# A nanobody on an ankyrin repeat protein: reading an interface mutation by mutation

## The starting design and its footing

The target is an ankyrin repeat domain-containing protein from Actinomycetes; ankyrin repeats are a common fold for protein-protein recognition. The binder is a nanobody, a single antibody domain that makes contact mainly through three loops, CDR1, CDR2 and CDR3. Residues are numbered sequentially along each chain as shown, not by an antibody scheme.

Target sequence: MEHEAAAYEPMTPAHLAVEHGDLRELTRLLDAGADPNEVWSNMTLLVHAIDMEADGATQTGKPLDASCTAVLLAYGADPERPSPDGTIPRLYAFHYRHGLAVRLLEAHIARRHGGTMQNPCPEFPPAEPHR

Starting binder sequence: DVQLQESGGGSVQAGGSLTLSCTASGLPDNSNRMGWYRQAPGKERELIATISSGGYTTYKDSVQGRFIITRDNTGDNTKSTVTLQMNRLKPEDTAVYYCNTQIRSRGISTWGQGTRVTVSS

Backbone model:
Amino acid sequence: MEHEAAAYEPMTPAHLAVEHGDLRELTRLLDAGADPNEVWSNMTLLVHAIDMEADGATQTGKPLDASCTAVLLAYGADPERPSPDGTIPRLYAFHYRHGLAVRLLEAHIARRHGGTMQNPCPEFPPAEPHR
Amino acid sequence: DVQLQESGGGSVQAGGSLTLSCTASGLPDNSNRMGWYRQAPGKERELIATISSGGYTTYKDSVQGRFIITRDNTGDNTKSTVTLQMNRLKPEDTAVYYCNTQIRSRGISTWGQGTRVTVSS
Repeated sequence: MEHEAAAYEPMTPAHLAVEHGDLRELTRLLDAGADPNEVWSNMTLLVHAIDMEADGATQTGKPLDASCTAVLLAYGADPERPSPDGTIPRLYAFHYRHGLAVRLLEAHIARRHGGTMQNPCPEFPPAEPHR
Repeated sequence: DVQLQESGGGSVQAGGSLTLSCTASGLPDNSNRMGWYRQAPGKERELIATISSGGYTTYKDSVQGRFIITRDNTGDNTKSTVTLQMNRLKPEDTAVYYCNTQIRSRGISTWGQGTRVTVSS
């Protein structure tokens, strides 16, 4: 069976905005009714944001930025919903040492559960001093 | 262009093992999530395992504990090799196995041609 579209699956506008860190476009789309839990290629917007932010910091050495993650959470992205591939947002953020995202996710989860987070991720160990 | 080349398929008796390999070449960078899907005759293609550029893995419940996905970037950020070690194979694992990669910088994903796995009882 030939699958013309299966060999090539383009990102949605919201996922492109996340990929580019384009907060103006992301908020415009969300204000216009885009689903903050939208999926592309088995990845939710929230997991995509965490991935992009962690990868960007690793590849560039720039400070961690959680702007897309924060915007998505403010617009109602579900902090606990796994991506269809099974990726759990807070565990994914922890894996990449994206501490800002972990803190944001846990705060939003705690708010949903009466102000206390069950089973929070452990604190990251301090980075080794540069010598 | 990105090229995906799968290998390692074949026939094996139930309880046996196989190793699938997928080499993605021509990648614009090494930050791409890769995964394995499978499609049995008459069924929908299903995602069975993924691995992120930093080694975060996911598995479908039916393969958890039997399949192991690993990744090796061969020192050139235009290539990645992903391996699926399949252990304790069952007849229900019989399918064509496909490699997939996201190419986030181009806003797309793409597929390999597939490699057949047959598990006889």

In the starting design, CDR2 lay against the target's D85 to Y96. Binder Y56 rested on T87, Y92 and H95, T58 hydrogen-bonded to the backbone of D85, and the backbone of G54 hydrogen-bonded to H95 and Y96. From CDR1, R33 formed a salt bridge with D85. CDR3 covered another patch: Q102 met W40 and S41, R104 paired with the acidic E19 and D51, and the stretch from G107 to T110 ran along A7 to M11, largely through backbone hydrogen bonds. Framework residues Y37 and L47 filled in around N42.

Structures and effects alike are computed here: plausible predictions from a structural model, not yet tested by experiment. Each mutant was built on the working design, the best so far, and its mutations were kept only if it was predicted to bind better.

## First looks at CDR2, CDR3 and CDR1

Swapped into the working design, the paired mutations G to V at position 55 and Y to W at position 56 were not predicted to alter binding. Y56 had lain against T87, Y92 and H95. W56 kept all three, added L91 and hydrogen-bonded to T87, while residue 55 stayed at the margin near Y96. One large aromatic had replaced another, which probably explains the small effect. The working design stood.

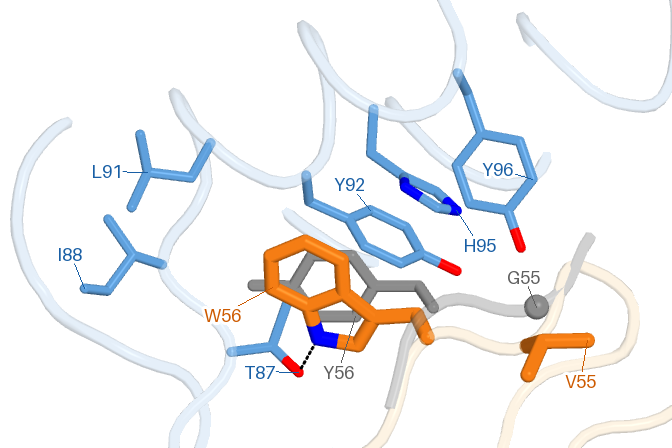
Close-up of Y to W at position 56 and G to V at position 55, with the old side chain gray, the new one orange and target residues including T87, L91, Y92 and H95 blue. These views use one predicted model apiece and draw its polar contacts as dashes; a bond that most other predictions lack is treated as absent in the text.

According to the prediction, the mutant with G to L at position 107 bound the target worse than the working design. G107 offered only a backbone hydrogen bond to M11. L107 kept it and also touched M11, L16 and E19, but T110 lost its hydrogen bond to the backbone of A7. The bulkier side chain may have disturbed its neighbours in CDR3. The mutation was dropped.

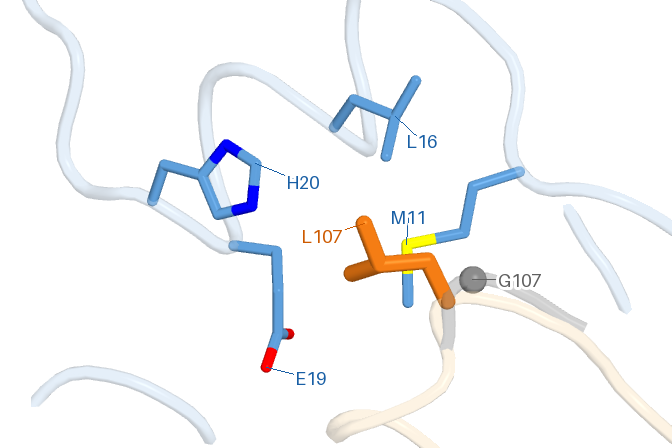
Close-up of G to L at position 107, with target residues M11, L16, E19 and H20.

For S to G at position 53 together with I to Y at position 108, the expected effect on affinity was beneficial. S53 had sat loosely near D55 and Y96, and G53 kept only a slight contact with Y96. I108 had touched Y8 and P10; Y108 settled on Y8 alone, while R104 gained contact with W40. An aromatic pairing between Y108 and Y8 may have helped, but the two mutations were never separated. Both were carried into the working design.

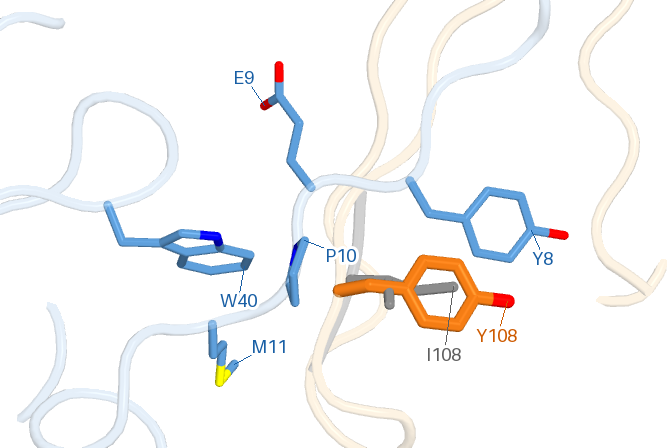
Close-up of I to Y at position 108, with target residues Y8, E9, P10, M11 and W40.

The mutant with S to R at position 31 showed unchanged predicted binding. S31 had only grazed D55 and Q59, whereas R31 formed salt bridges with E19 and D55. Opposite charges attract, yet the new contacts brought no predicted gain, and the contacts do not show why. S31 stayed.

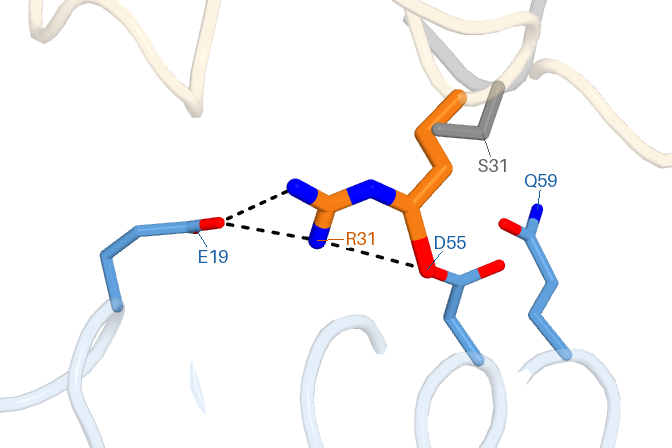
Close-up of S to R at position 31, with target residues E19, D55 and Q59.

## Polar residues and glycines across the three loops

Swapped into the working design, R to H at position 33 and Y to H at position 108 were predicted to impair binding severely. R33 had paired with D85 and hydrogen-bonded to T87 and Y92, and Y108 had rested on Y8. The model could not place this mutant reliably, so its new contacts cannot be read. Histidine is shorter than arginine and mostly uncharged at neutral pH, so a weakened link to D85 is a reasonable suspicion, though the pair leaves the blame unassigned. Neither mutation was kept.

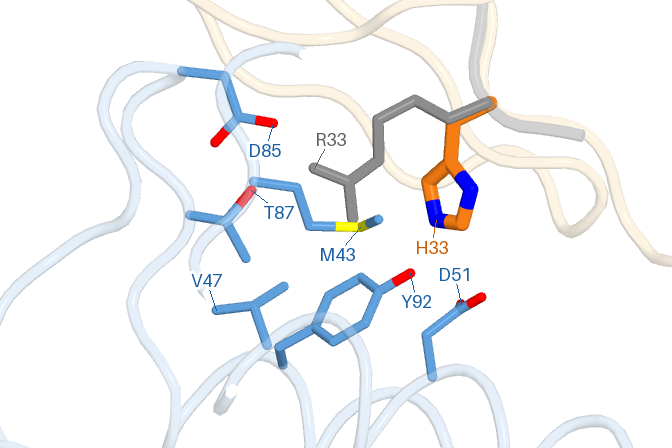
Close-up of R to H at position 33, laid onto the earlier design's pose, with target residues including D85, T87 and Y92.

According to the prediction, the mutant with T to D at position 58 and R to L at position 104 bound far worse than the working design. T58 had hydrogen-bonded to the backbone of D85 and touched D85, G86 and T87; R104 had paired with E19 and D51 and lain against M11, E19 and W40. No trustworthy placement emerged for the replacements. D58 would bring negative charge towards D85, and L104 cannot form a salt bridge, so either change could plausibly hurt. The working design was unchanged.

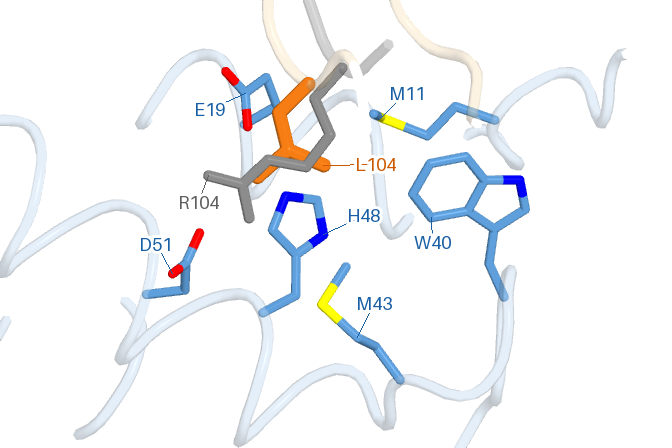
Close-up of R to L at position 104, with target residues M11, E19, W40, M43, H48 and D51.

For G to Y at position 54 with Q to E at position 102, the expected effect on affinity was strongly detrimental. G54 lost its backbone hydrogen bonds to H95 and Y96, and Y54 merely leaned on Y96. E102 kept the contacts of Q102 with W40 and S41, including a hydrogen bond to S41, and added M43. R104 gained a salt bridge with D55 but left W40, T58 left T87, and W111 left E9. The lost backbone bonds at 54 are one likely contributor, though the pair cannot prove it. Both mutations were discarded.

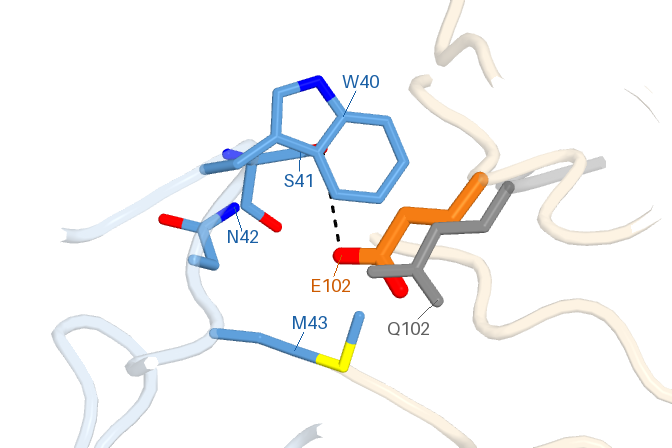
Close-up of Q to E at position 102, with target residues W40, S41, N42 and M43.

The mutant with G to P at position 54 and G to D at position 107 showed greatly reduced predicted binding. Both glycines had met the target through their backbones, G54 at H95 and Y96 and G107 at M11. The model gave no dependable position for either replacement. Proline is rigid and aspartate adds charge, so either might upset such backbone contacts; which mattered more is unknown. Both glycines remained.

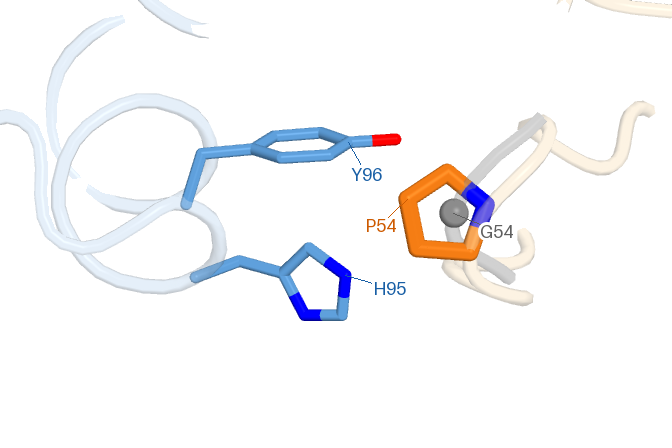
Close-up of G to P at position 54, laid onto the earlier design's pose, with target residues H95 and Y96.

## The end of CDR3 and the edge of CDR1

Swapped into the working design, S to Y at position 109 was predicted to impair binding. S109 had hydrogen-bonded to E9 twice over, once between backbones, and touched W40. Y109 kept a hydrogen bond to E9 but lost the backbone pairing and moved from W40 to S41. Y56 gained contacts with I88 and L91, while W111 lost E9. The larger side chain probably fitted less well beside the target's loop. S109 was retained.

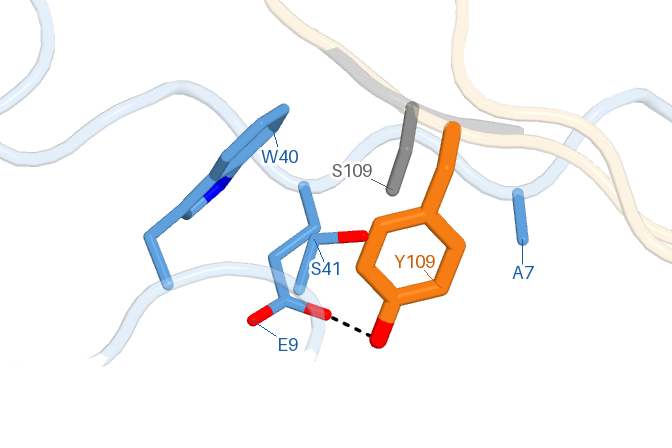
Close-up of S to Y at position 109, with target residues A7, E9, W40 and S41.

According to the prediction, the mutant with S to T at position 31 bound no differently from the working design. Where S31 had only grazed D55 and Q59, T31 made firmer contact with D55. The change in size was small, and, as with R31, extra contact here brought no predicted benefit. The serine stayed.

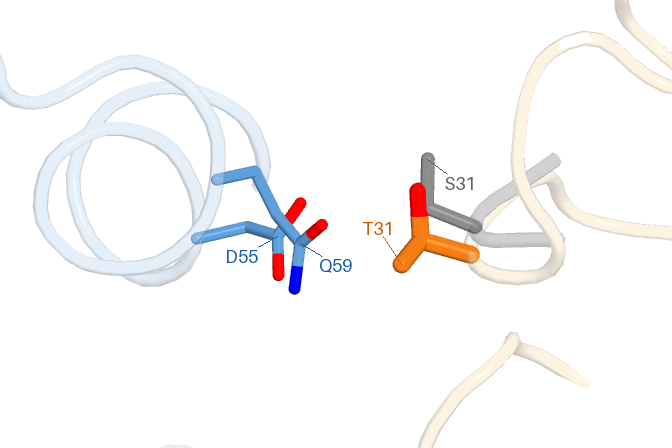
Close-up of S to T at position 31, with target residues D55 and Q59.

## Position 104 and the acidic helices

For R to K at position 104, the expected effect on affinity was beneficial. R104 had paired with both E19 and D51 and touched M11, E19 and W40. K104 kept the salt bridge with D51 and the contact with M11 but gave up the rest, while Y56 gained L91. Lysine preserves the positive charge, but the contacts alone do not explain why fewer interactions scored better. K104 joined the working design.

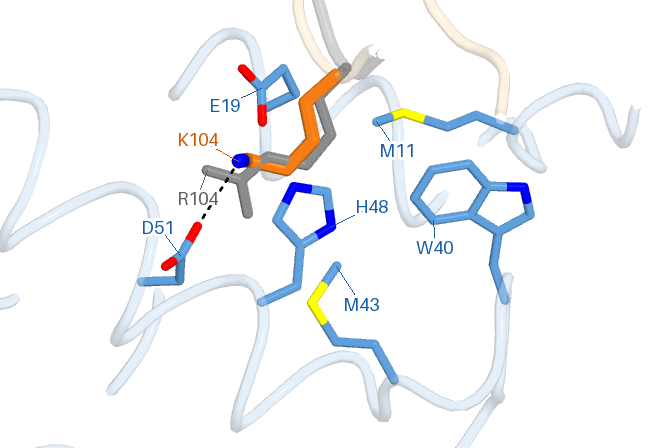
Close-up of R to K at position 104, with target residues including M11, E19, W40 and D51.

The mutant with K to R at position 104 and R to L at position 106 showed reduced predicted binding. R104 regained E19, reached D55 as well as D51, and touched M11 and M52. Residue 106 had no steady target contact either way. T58 lost T87 and W111 lost A7. The return to arginine fits the preceding comparison, but any share owed to L106 cannot be separated. K104 and R106 stayed.

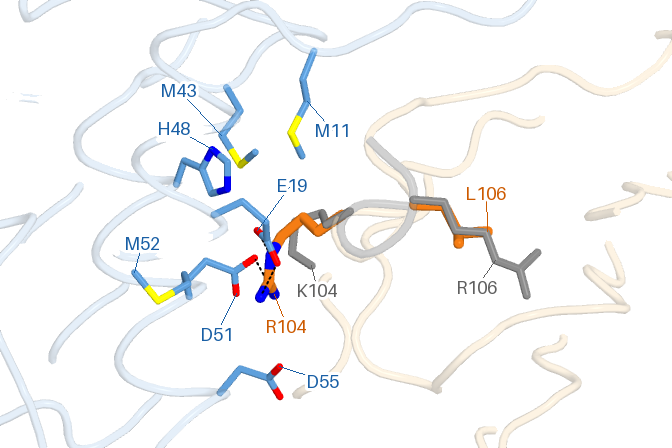
Close-up of K to R at position 104 and R to L at position 106, with target residues including M11, E19, D51 and D55.

## CDR2 against D85 to Y96

Swapped into the working design, G to D at position 55 and T to S at position 58 were predicted to impair binding. S58 still hydrogen-bonded to the backbone of D85, and now of G86, but no longer rested on D85 or T87. D55 stayed peripheral, near H95. Elsewhere R33 lost its hydrogen bond to Y92, and S52 and G54 lost theirs to Y96. Serine lacks threonine's methyl group, which may account for the thinner contact at 58, but the pair hides each mutation's share. Neither was adopted.

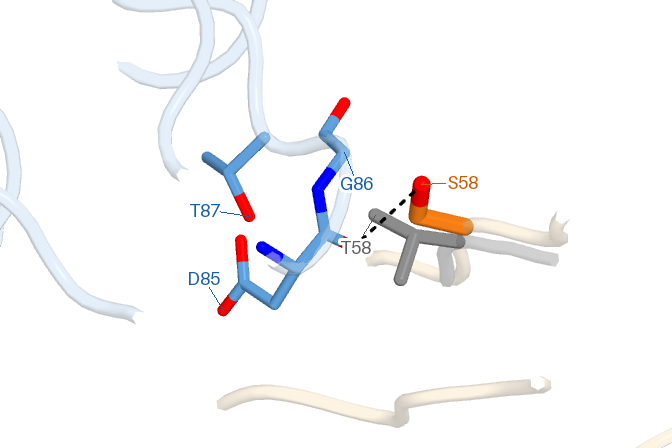
Close-up of T to S at position 58, with target residues D85, G86 and T87.

According to the prediction, the mutant with G to E at position 54 bound worse than the working design. The backbone hydrogen bonds to H95 and Y96 disappeared, leaving E54 against Y96. T110 gained Y8, but S52 lost Y92, Y56 lost L91 and T58 lost T87. With this mutation alone, the likely problem was a bulky, charged side chain where glycine had allowed close backbone contact. G54 was kept.

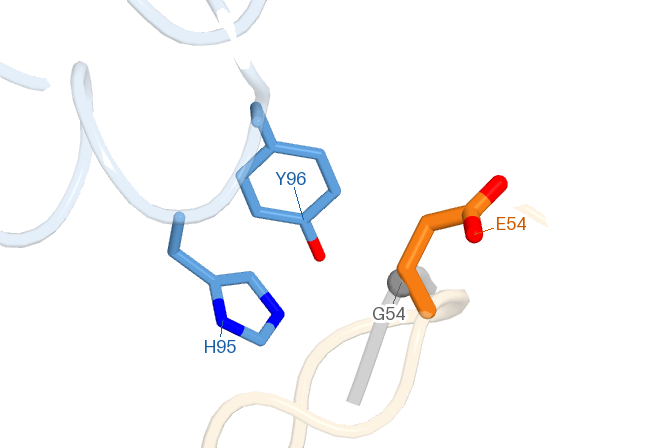
Close-up of G to E at position 54, with target residues H95 and Y96.

For G to P at position 55 with Y to E at position 56, the expected effect on affinity was severely detrimental. Y56 had covered T87, L91, Y92 and H95, while G55 had only brushed H95 and Y96. The mutant had no reliable modelled placement. Glutamate has no aromatic ring to cover that surface, a probable cause, although P55 may have contributed. The working design held.

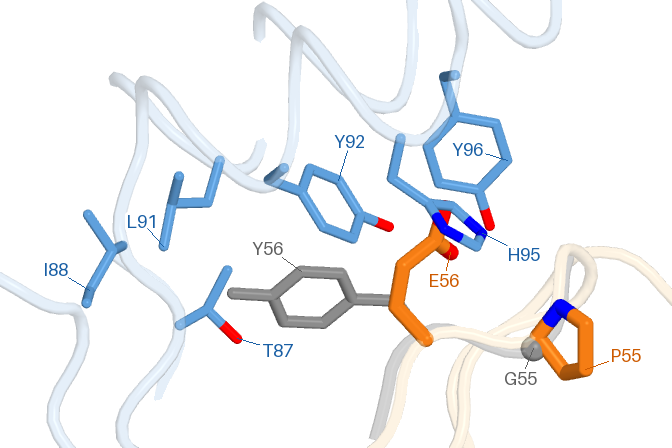
Close-up of Y to E at position 56 and G to P at position 55, laid onto the earlier design's pose, with target residues including T87, L91, Y92 and H95.

The mutant with Y to D at position 56 showed greatly reduced predicted binding. This time the tyrosine was replaced alone, and again the model could not settle the complex. The small, charged aspartate could not replace the ring's broad contact with T87, L91, Y92 and H95, the likeliest reason for the drop. Y56 remained.

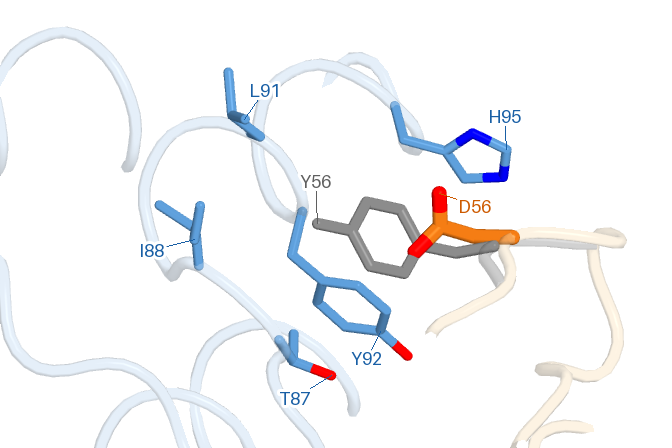
Close-up of Y to D at position 56, laid onto the earlier design's pose, with target residues T87, I88, L91, Y92 and H95.

Swapped into the working design, T to R at position 58 and Q to E at position 102 were predicted to impair binding severely. T58 had fitted against D85, G86 and T87, and Q102 had touched W40 and S41 with hydrogen bonds to S41. Neither new side chain could be placed with confidence. Arginine is much larger than threonine, so crowding is possible despite the nearby acidic D85, but the pair cannot be untangled. Both original residues stayed.

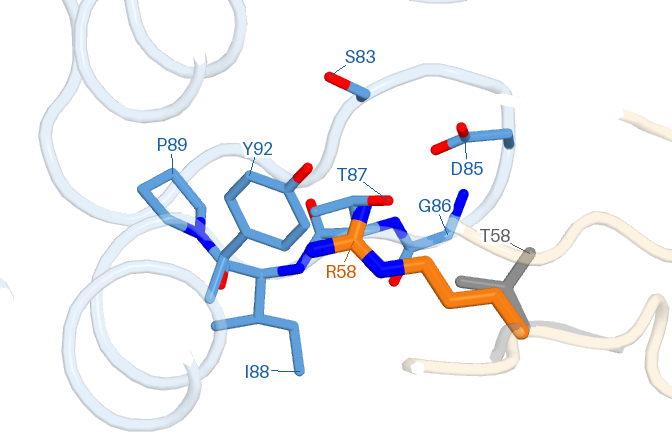
Close-up of T to R at position 58, laid onto the earlier design's pose, with target residues including D85, G86, T87 and Y92.

According to the prediction, the mutant with T to H at position 50 and Y to Q at position 56 bound far worse than the working design. T50 had touched D85, and Y56 had covered its usual four residues. The modelled placement was again unreliable. Glutamine is uncharged but not aromatic, so losing the ring is a plausible cause, with H50's part unresolved. The working design was left as it was.

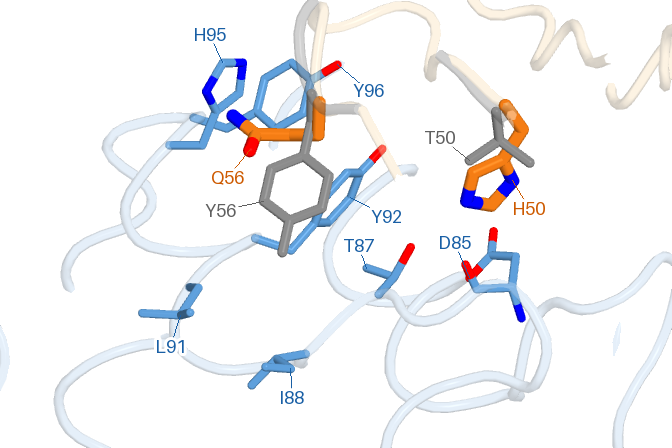
Close-up of Y to Q at position 56 and T to H at position 50, laid onto the earlier design's pose, with target residues including D85, T87, L91 and Y92.

## The final design and what this target wants

The best design overall carried three mutations from the start: S to G at position 53, R to K at position 104 and I to Y at position 108. It was predicted to bind far better than the starting design, with moderate confidence in its modelled interface.

Final binder sequence: DVQLQESGGGSVQAGGSLTLSCTASGLPDNSNRMGWYRQAPGKERELIATISGGGYTTYKDSVQGRFIITRDNTGDNTKSTVTLQMNRLKPEDTAVYYCNTQIKSRGYSTWGQGTRVTVSS

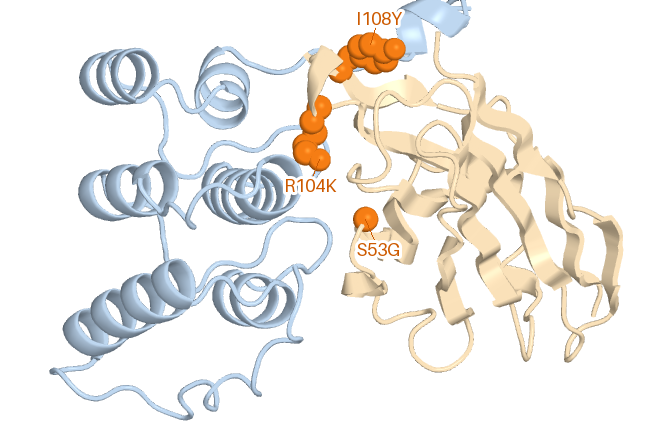
The whole final complex, with the target pale blue, the binder pale orange and the side chains that differ from the start shown as orange spheres.

The predictions favor a binder with a large aromatic at position 56, lying over T87, L91, Y92 and H95. Tryptophan was tolerated there, alongside V55, whereas aspartate alone was very damaging and glutamate and glutamine failed in pairs. They also favor glycine at 54, whose backbone meets H95 and Y96: glutamate alone weakened binding, and tyrosine and proline did badly in company. Glycine at 107 looks similar, since leucine alone was worse.

At position 104, the acidic patch favors a positive charge, with lysine preferred to arginine. Small S109 suits the loop near E9 better than tyrosine. Y108, facing Y8, came in with G53, so their credit is shared. R33 beside D85, T58 beside D85 to T87, and Q102 beside W40 and S41 look worth keeping, but their replacements were tested only in pairs. Position 31 seems permissive: neither arginine nor threonine changed the prediction.

The main things to avoid are losing the ring at 56 and adding bulk to the glycines at 54 and 107. Nor should contacts simply be counted: R31 gained salt bridges without a predicted benefit, and K104 was favored while making fewer contacts than arginine.